# Mutating a nanobody against a DUF2577 protein

The target is a DUF2577 domain-containing protein from an unclassified Sporosarcina, and the sequence may cover just one domain.

Target sequence: MLDIIKRNALKGVNASGPVELIGAVVTQAPPDLAIQLKNDSKLPIPKEIIIVAEHLTRHERKVQIKSSDIKGFTMSADNHVHGYEAIDMTEAEVTFLDELKAGDEVLVTALQGGQTYYIADRVVRYE

The binder is a nanobody (VHH), and the starting design has no reliably modeled position on the target.

Starting sequence: QVQLQESGGGLVQAGDSLRLSCTTSGSGFRIITTGWFRQAPGEEREFGASIYWGGGTKYADSVKGRFTISRDNAKNTVYLQMNSLKAEDTAVYYCAALGYSEGGYNKPQDYWGQGTQVTVSS

This is the structural model for those sequences.
């Protein structure tokens, strides 16, 4: 009785497909993105089943920039320079240029029983 | 247990075409991608082409435009059509499958065939 209950419980857990993070390397940069899992697998994961966290893409954000700690001077004109002590930009755009490139190391997880792979983050190893 | 069997290798002349076949058999696993690697003497095994079970394909730059990978689901077979063969295409060609066993959910691994020799004479 107890052994049957234990086997059925383990079948339930395994059927749920526990989420694990797997190391991978980007083998081809976007738009034809491909990754190589850092397991025994040699076949690349194709772009058709990869989802990428947006911060790992080239994208834009609208921002407001305020700082009272920035000081500087304008260029000289007619023997004058002007100092400024603050920046207040109420509508600026920032372009993030740090998209994935070949050779990057990433952490990924399989979704939907391995039908989709989500790239969560780029990682580095210090020394 | 999954088994992969290559066929279609042989000796051909430069400029010829050749079609390799890879038939999968066995149960208890799910295939994500099937592909072809090749290994010339004294070199490391090199990726050639792969096909995702949903249809997407990928090719190494060295074979793009000359090789075509395809599949026949009814026969559990993946094909590699190799056109305009060159002497540098001489290698042992290995079929590989990326998949999960039923007990290895979320842990994909490679399964390999024994290889088939392709020799291209100039």
């Amino acid at each position: 009785m107890l052994d049957i209950i234990k086997r059925n419980a383990l079948k339930g857990v395994n059927a749920s497909g526990p989420v694990e993070l797997i190391g991978a390397v980007v083998t081809q940069a976007p738009p034809d993105l491909a990754i190589q899992l850092k397991n025994d697998s040699k076949l690349p994961i194709p772009k058709e089943i990869i989802i990428v966290a947006e911060h790992l893409t080239r994208h834009e954000r609208k921002v407001q920039i305020k700082s009272s700690d920035i000081k500087g001077f304008t260029m000289s004109a007619d023997n004058h320079v002007h100092g400024y002590e603050a920046i207040d930009m109420t509508e600026a755009e920032v372009t993030f240029l740090d998209e994935l490139k070949a050779g990057d190391e990433v952490l990924v997880t399989a979704l939907q029983g391995g039908q989709t792979y989500y790239i969560a983050d780029r990682v580095v190893r210090y020394e | 247990q999954v088994q992969l069997q290559e066929s279609g290798g042989g000796l051909v002349q430069a400029g010829d075409s050749l079609r390799l076949s890879c038939t999968t058999s066995g149960s208890g696993f799910r295939i994500i991608t099937t592909g072809w690697f090749r290994q010339a003497p004294g070199e490391e095994r090199e990726f050639g082409a792969s096909i995702y079970w949903g249809g997407g394909t990928k090719y190494a730059d060295s074979v793009k435009g000359r090789f075509t990978i395809s599949r026949d689901n009814a026969k559990n077979t993946v094909y590699l059509q190799m056109n305009s063969l060159k002497a540098e295409d001489t290698a042992v060609y290995y079929c590989a499958a990326l998949g999960y066993s039923e007990g290895g959910y979320n842990k994909p691994q490679d399964y390999w065939g024994q290889g088939t020799q392709v020799t291209v004479s100039s």

All structures and binding effects here are computed, and none has been checked by experiment. Residues are numbered sequentially along each chain, not by an antibody scheme. Each trial mutates the reference, meaning the best design so far, and is compared with it.

## The CDR3 and CDR2 loops

Trial 1 changes Pro108 to Phe in CDR3, for a predicted loss. A rigid backbone ring gives way to a large aromatic side chain, but neither version docks reliably, so no contact explains the result.

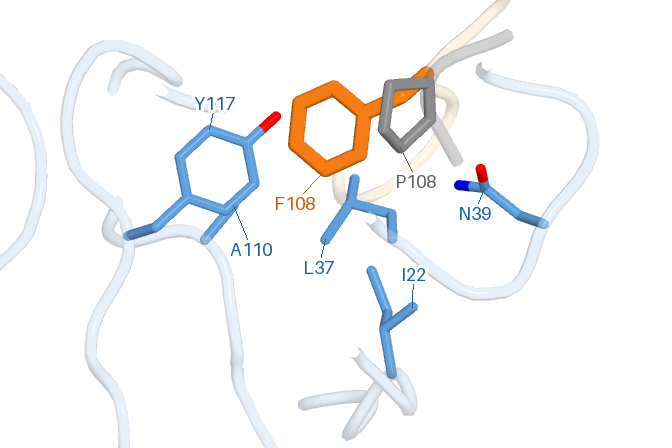
Pro108 to Phe with target Ile22, Leu37 and Tyr117; in close-ups the old side chain is gray, the new one orange and target residues blue. Only one of the repeated predictions is pictured each time, with dashes for its possible hydrogen bonds; only those that persist from model to model count as bonds in the text.

Trial 2 pairs Ser50 to Asp in CDR2 with Leu98 to Tyr in CDR3. The prediction is a loss. One adds charge and the other bulk, and without a settled pose their effects cannot be traced.

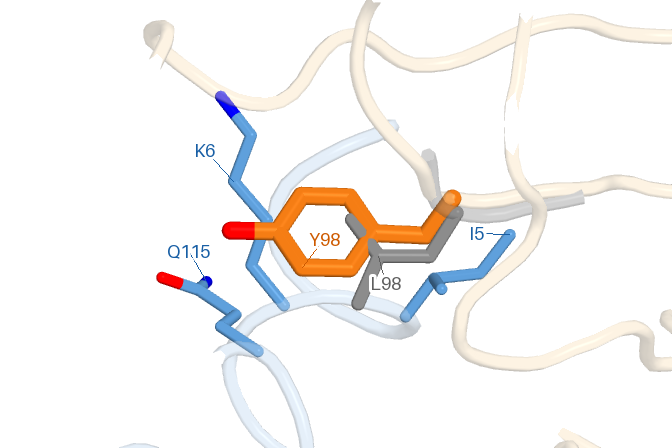
Leu98 to Tyr with target Ile5, Lys6 and Gln115, the old binder superposed on the new pose.

In trial 3, Tyr105 to Gly and Asn106 to Met, both in CDR3, leave predicted binding about level. Removing a ring and replacing an amide with a hydrophobic chain does not resolve the docking. The starting design remains the reference.

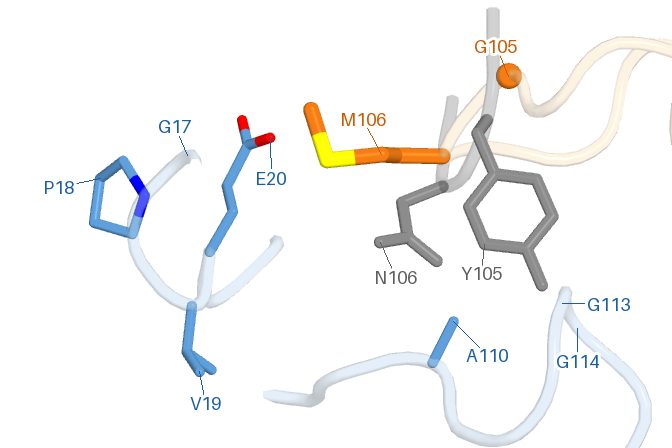
Tyr105 to Gly and Asn106 to Met with target Gly17 to Glu20, Gly113 and Gly114.

Trial 4, Tyr52 to Glu in CDR2 with Ala97 to Trp in CDR3, gives a predicted loss. One position trades a ring for a charge while the other grows greatly, and the uncertain pose implicates neither in particular.

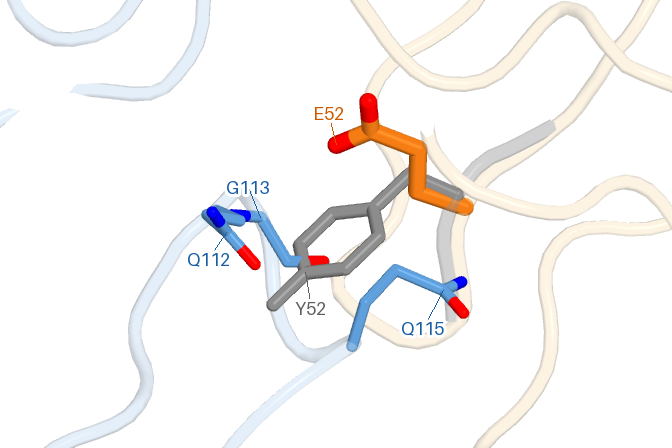
Tyr52 to Glu with target Gln112, Gly113 and Gln115, the old binder superposed on the new pose.

Asp110 to Arg in CDR3 brings a predicted loss in trial 5. As the only mutation, it suggests that a short acid suits this position better than a long base, though no dependable contacts show why.

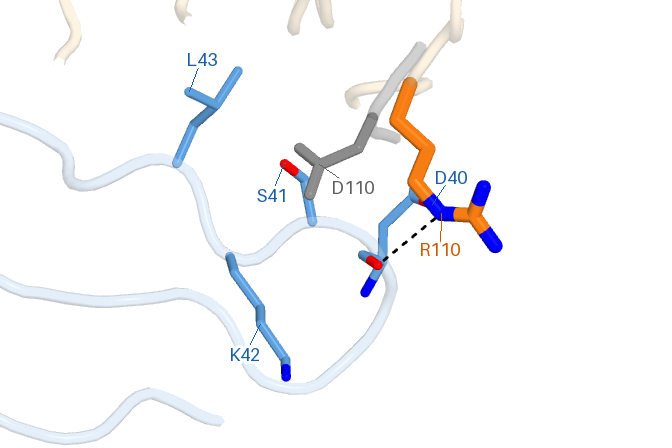
Asp110 to Arg with target Asp40, Ser41, Lys42 and Leu43.

Trial 6 combines Leu98 to Ala and Asp110 to Ser, and a loss is predicted. Trimming these CDR3 side chains removes hydrophobic surface and a charge, while placement stays uncertain.

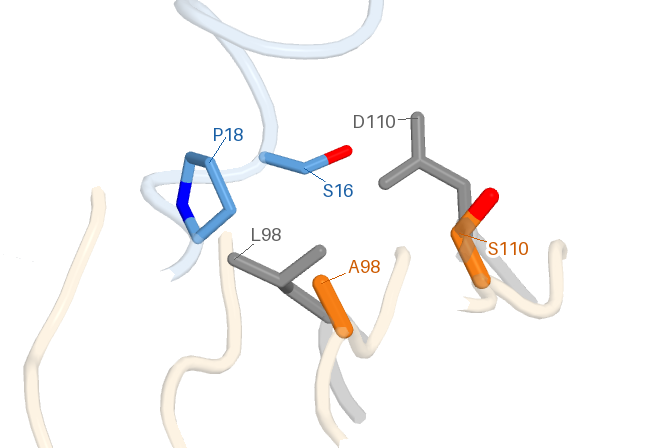
Leu98 to Ala and Asp110 to Ser with target Ser16 and Pro18, the old binder superposed on the new pose.

Gly56 to Gln in CDR2 and Pro108 to Ala in CDR3 make up trial 7, a predicted loss. Both alter the backbone shapes a loop can adopt, but there is no reliable interface to test that explanation against.

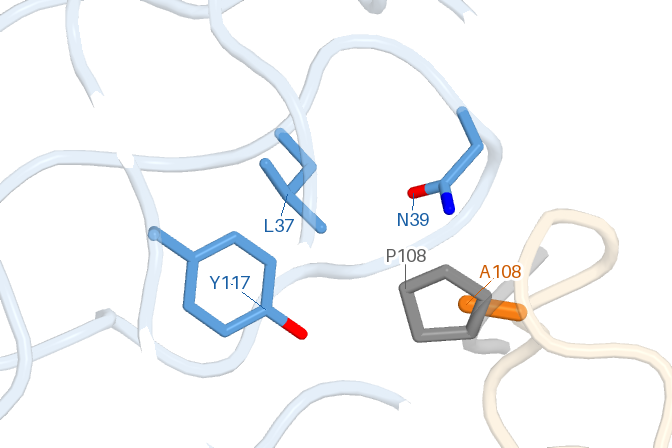
Pro108 to Ala with target Leu37, Asn39 and Tyr117.

## CDR1 and the flanks of CDR2

Trial 8 changes Gly35 to Glu in CDR1 and Ala97 to Arg in CDR3, with no clear predicted change. Opposite charges replace two small residues, and the binder still finds no definite site. Neither is kept.

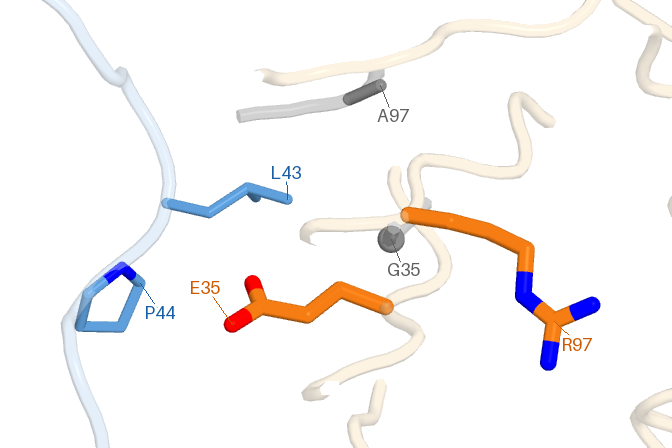
Gly35 to Glu and Ala97 to Arg with target Leu43 and Pro44.

For trial 9, Arg30 to Ser in CDR1 with Tyr52 to Met in CDR2, the outcome is a predicted loss. A positive charge and a ring disappear together, and the unresolved docking leaves the cause open.

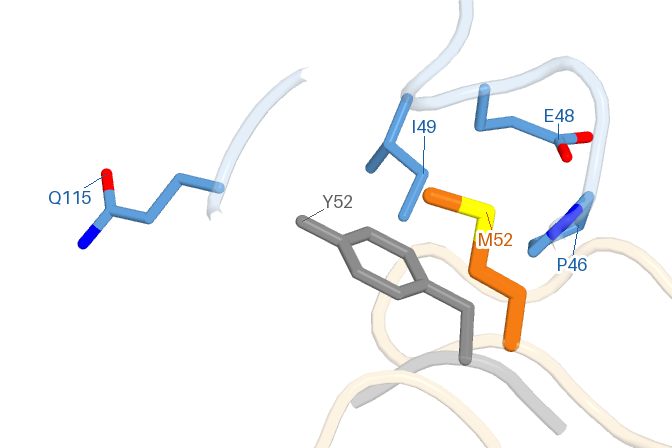
Tyr52 to Met with target Pro46, Glu48, Ile49 and Gln115.

Trial 10 changes Lys58 to Tyr in CDR2 and yields a large predicted gain. The binder now takes a well-defined pose. Tyr58 rests against target Ala34 and Pro46 and hydrogen bonds to Glu48 and the backbone of Lys47.

A ring with a polar edge probably suits this spot because it can cover the proline while reaching the acid. Lysine could in principle pair with target Glu48, but it is flexible and offers no flat face. This variant becomes the reference.

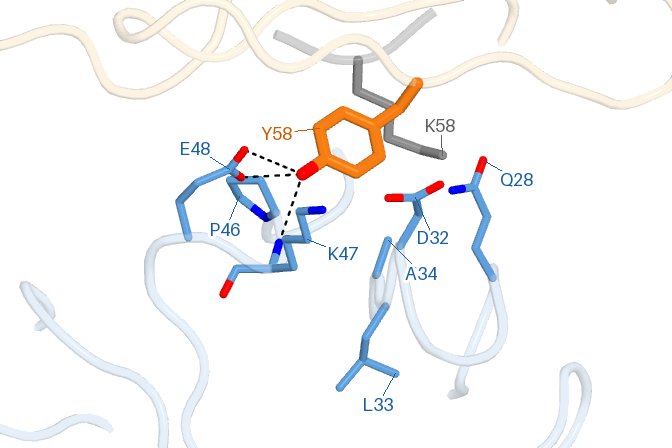
Lys58 to Tyr with target Ala34, Pro46, Lys47 and Glu48.

In trial 11, Ile32 to Pro and Thr33 to Leu in CDR1 produce a predicted gain. Ile32 lay against target Ile49, whereas Pro32 only grazes Gly114 and Gln115. Thr33 brushed target Leu43, Pro44 and Pro46, and the larger, nonpolar Leu33 now sits firmly on Pro46.

The pose also shifts. The backbone of binder Arg30 gains a hydrogen bond to target Gln115, and binder Leu98 moves from target Leu43 to Ile45 and Tyr117. Binder Tyr58 gives up its contacts with target Ala34 and the Lys47 backbone. Better hydrophobic seating may outweigh what is lost, though the two mutations' shares are unknown. Both enter the reference.

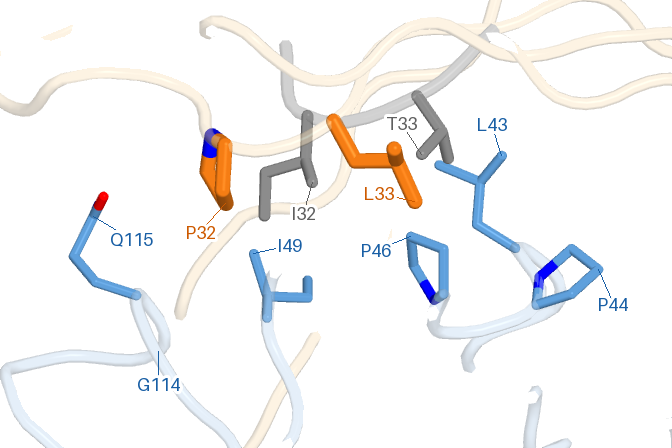
Ile32 to Pro and Thr33 to Leu with target Leu43, Pro44, Pro46, Ile49, Gly114 and Gln115.

Trial 12 joins Tyr58 to His with Gln109 to Tyr in CDR3, for a predicted gain. His58, another polar ring, keeps the packing on target Pro46 and the hydrogen bond to Glu48. Binder position 109 has no persistent target contact before or after. The contacts therefore do not explain the gain or assign it to either mutation. Both are carried forward.

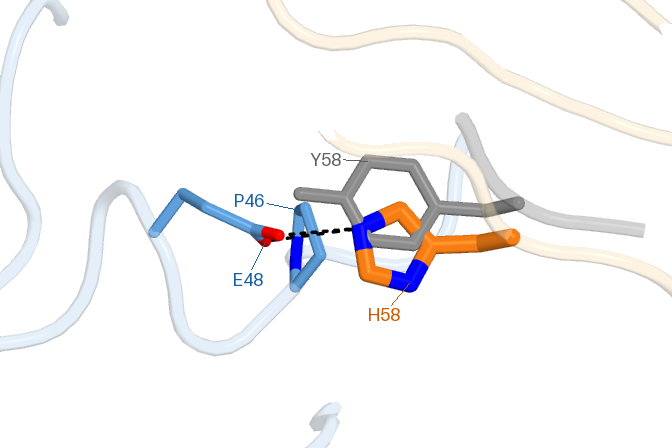
Tyr58 to His with target Pro46 and Glu48.

## Across the interface from CDR3 to CDR2

Tyr105 to Pro in CDR3, trial 13, leaves predicted binding essentially unchanged. Tyr105 leans on Leu10 in a target helix. Pro105 instead meets target Gly113, and binder Asn106 gains a hydrogen bond to the target's Gly17 backbone. The new contacts may offset the old one. The reference keeps Tyr105.

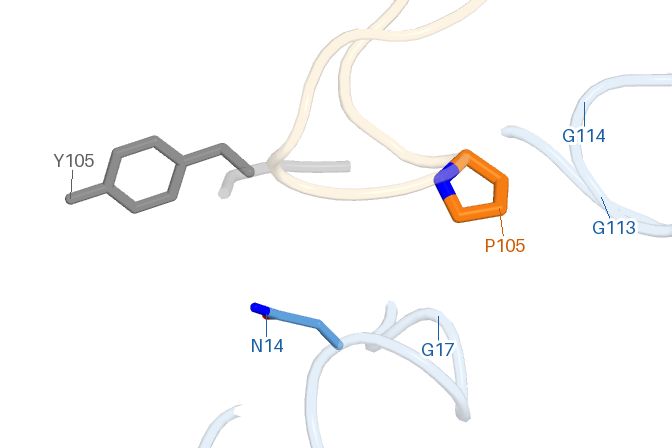
Tyr105 to Pro with target Asn14, Gly17, Gly113 and Gly114, the old binder superposed on the new pose.

Trial 14 changes Pro108 to Ser and is neutral in the prediction. Pro108 nestles against Ile22, Leu37 and Tyr117 on the target's strands. Serine retains only Tyr117 but hydrogen bonds to target Asn39, apparently an even trade. Compact residues seem to fit here, which could account for the earlier predicted loss with phenylalanine, although that variant's pose was uncertain. Pro108 stays.

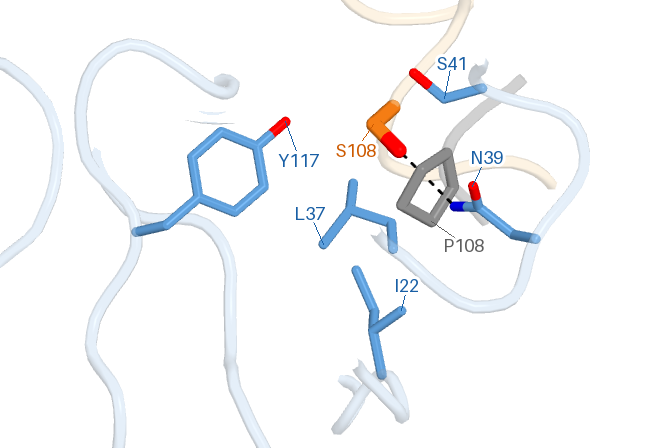
Pro108 to Ser with target Ile22, Leu37, Asn39 and Tyr117.

Trial 15 makes Tyr52 to Glu and His58 to Lys in CDR2, and the predicted loss is large. In the reference, Tyr52 covers target Glu48 and Ile49, while His58 engages Pro46 and Glu48. The variant no longer docks reliably.

Glu52 may be repelled by target Glu48, and Lys58 restores the residue present in every earlier design with an uncertain pose. Either or both could be responsible, and neither is kept.

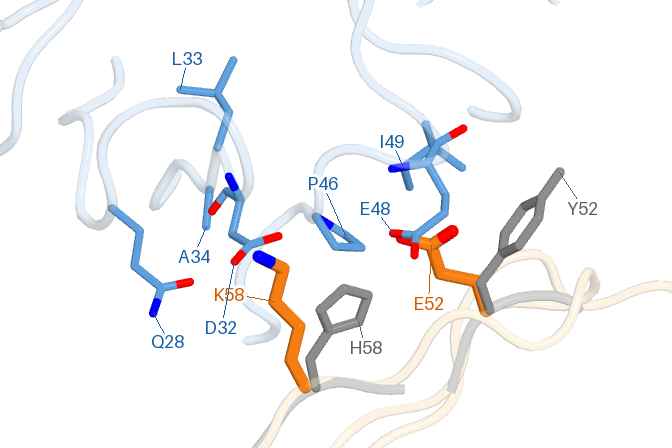
Tyr52 to Glu and His58 to Lys with target Pro46, Glu48 and Ile49, the variant superposed on the earlier design's pose.

## What the target favors

The best design comes from trial 12 and differs from the start by Ile32 to Pro, Thr33 to Leu, Lys58 to His and Gln109 to Tyr. It has a well-defined modeled interface and a large predicted gain over the start.

Final sequence: QVQLQESGGGLVQAGDSLRLSCTTSGSGFRIPLTGWFRQAPGEEREFGASIYWGGGTHYADSVKGRFTISRDNAKNTVYLQMNSLKAEDTAVYYCAALGYSEGGYNKPYDYWGQGTQVTVSS

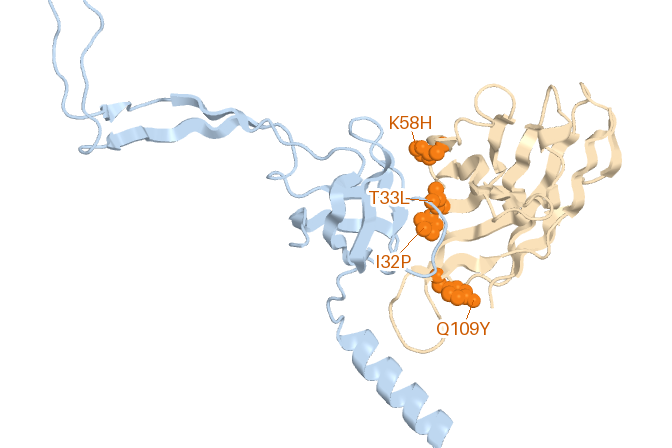
The final complex, with the target pale blue, the binder pale orange and side chains that differ from the start as orange spheres.

The predictions favor covering the target's stretch from Ser41 to Ile49 with rings and hydrophobic side chains. The clearest preference is for a polar ring, Tyr or His, at binder position 58, against target Pro46 and Glu48. Binder Tyr52 covers target Glu48 and Ile49, Leu33 covers Leu43 and Pro46, and Leu98 covers Ile45 and Tyr117.

Several supporting residues were never varied. Framework Phe37, Phe47 and Trp112, together with Ala96 in CDR3, lie along target Lys42 to Pro44, and binder Tyr100 rests on target Ala110, Gly113 and Gly114.

Among polar contacts, binder Asp110 hydrogen bonds to target Ser41 and the backbone of Lys42 and Leu43, a role suited to a short acid. The backbones of binder Arg30 and Gly104 bond to target Gln115 and Asn14, respectively. Binder position 105 accepts Tyr or Pro, and position 108 accepts Pro or Ser.

The predictions disfavor Lys at binder position 58 and, on evidence from uncertain poses, Phe at 108 and Arg at 110. Replacing Tyr52 or Leu98 also looks risky, though each was only ever changed alongside another mutation.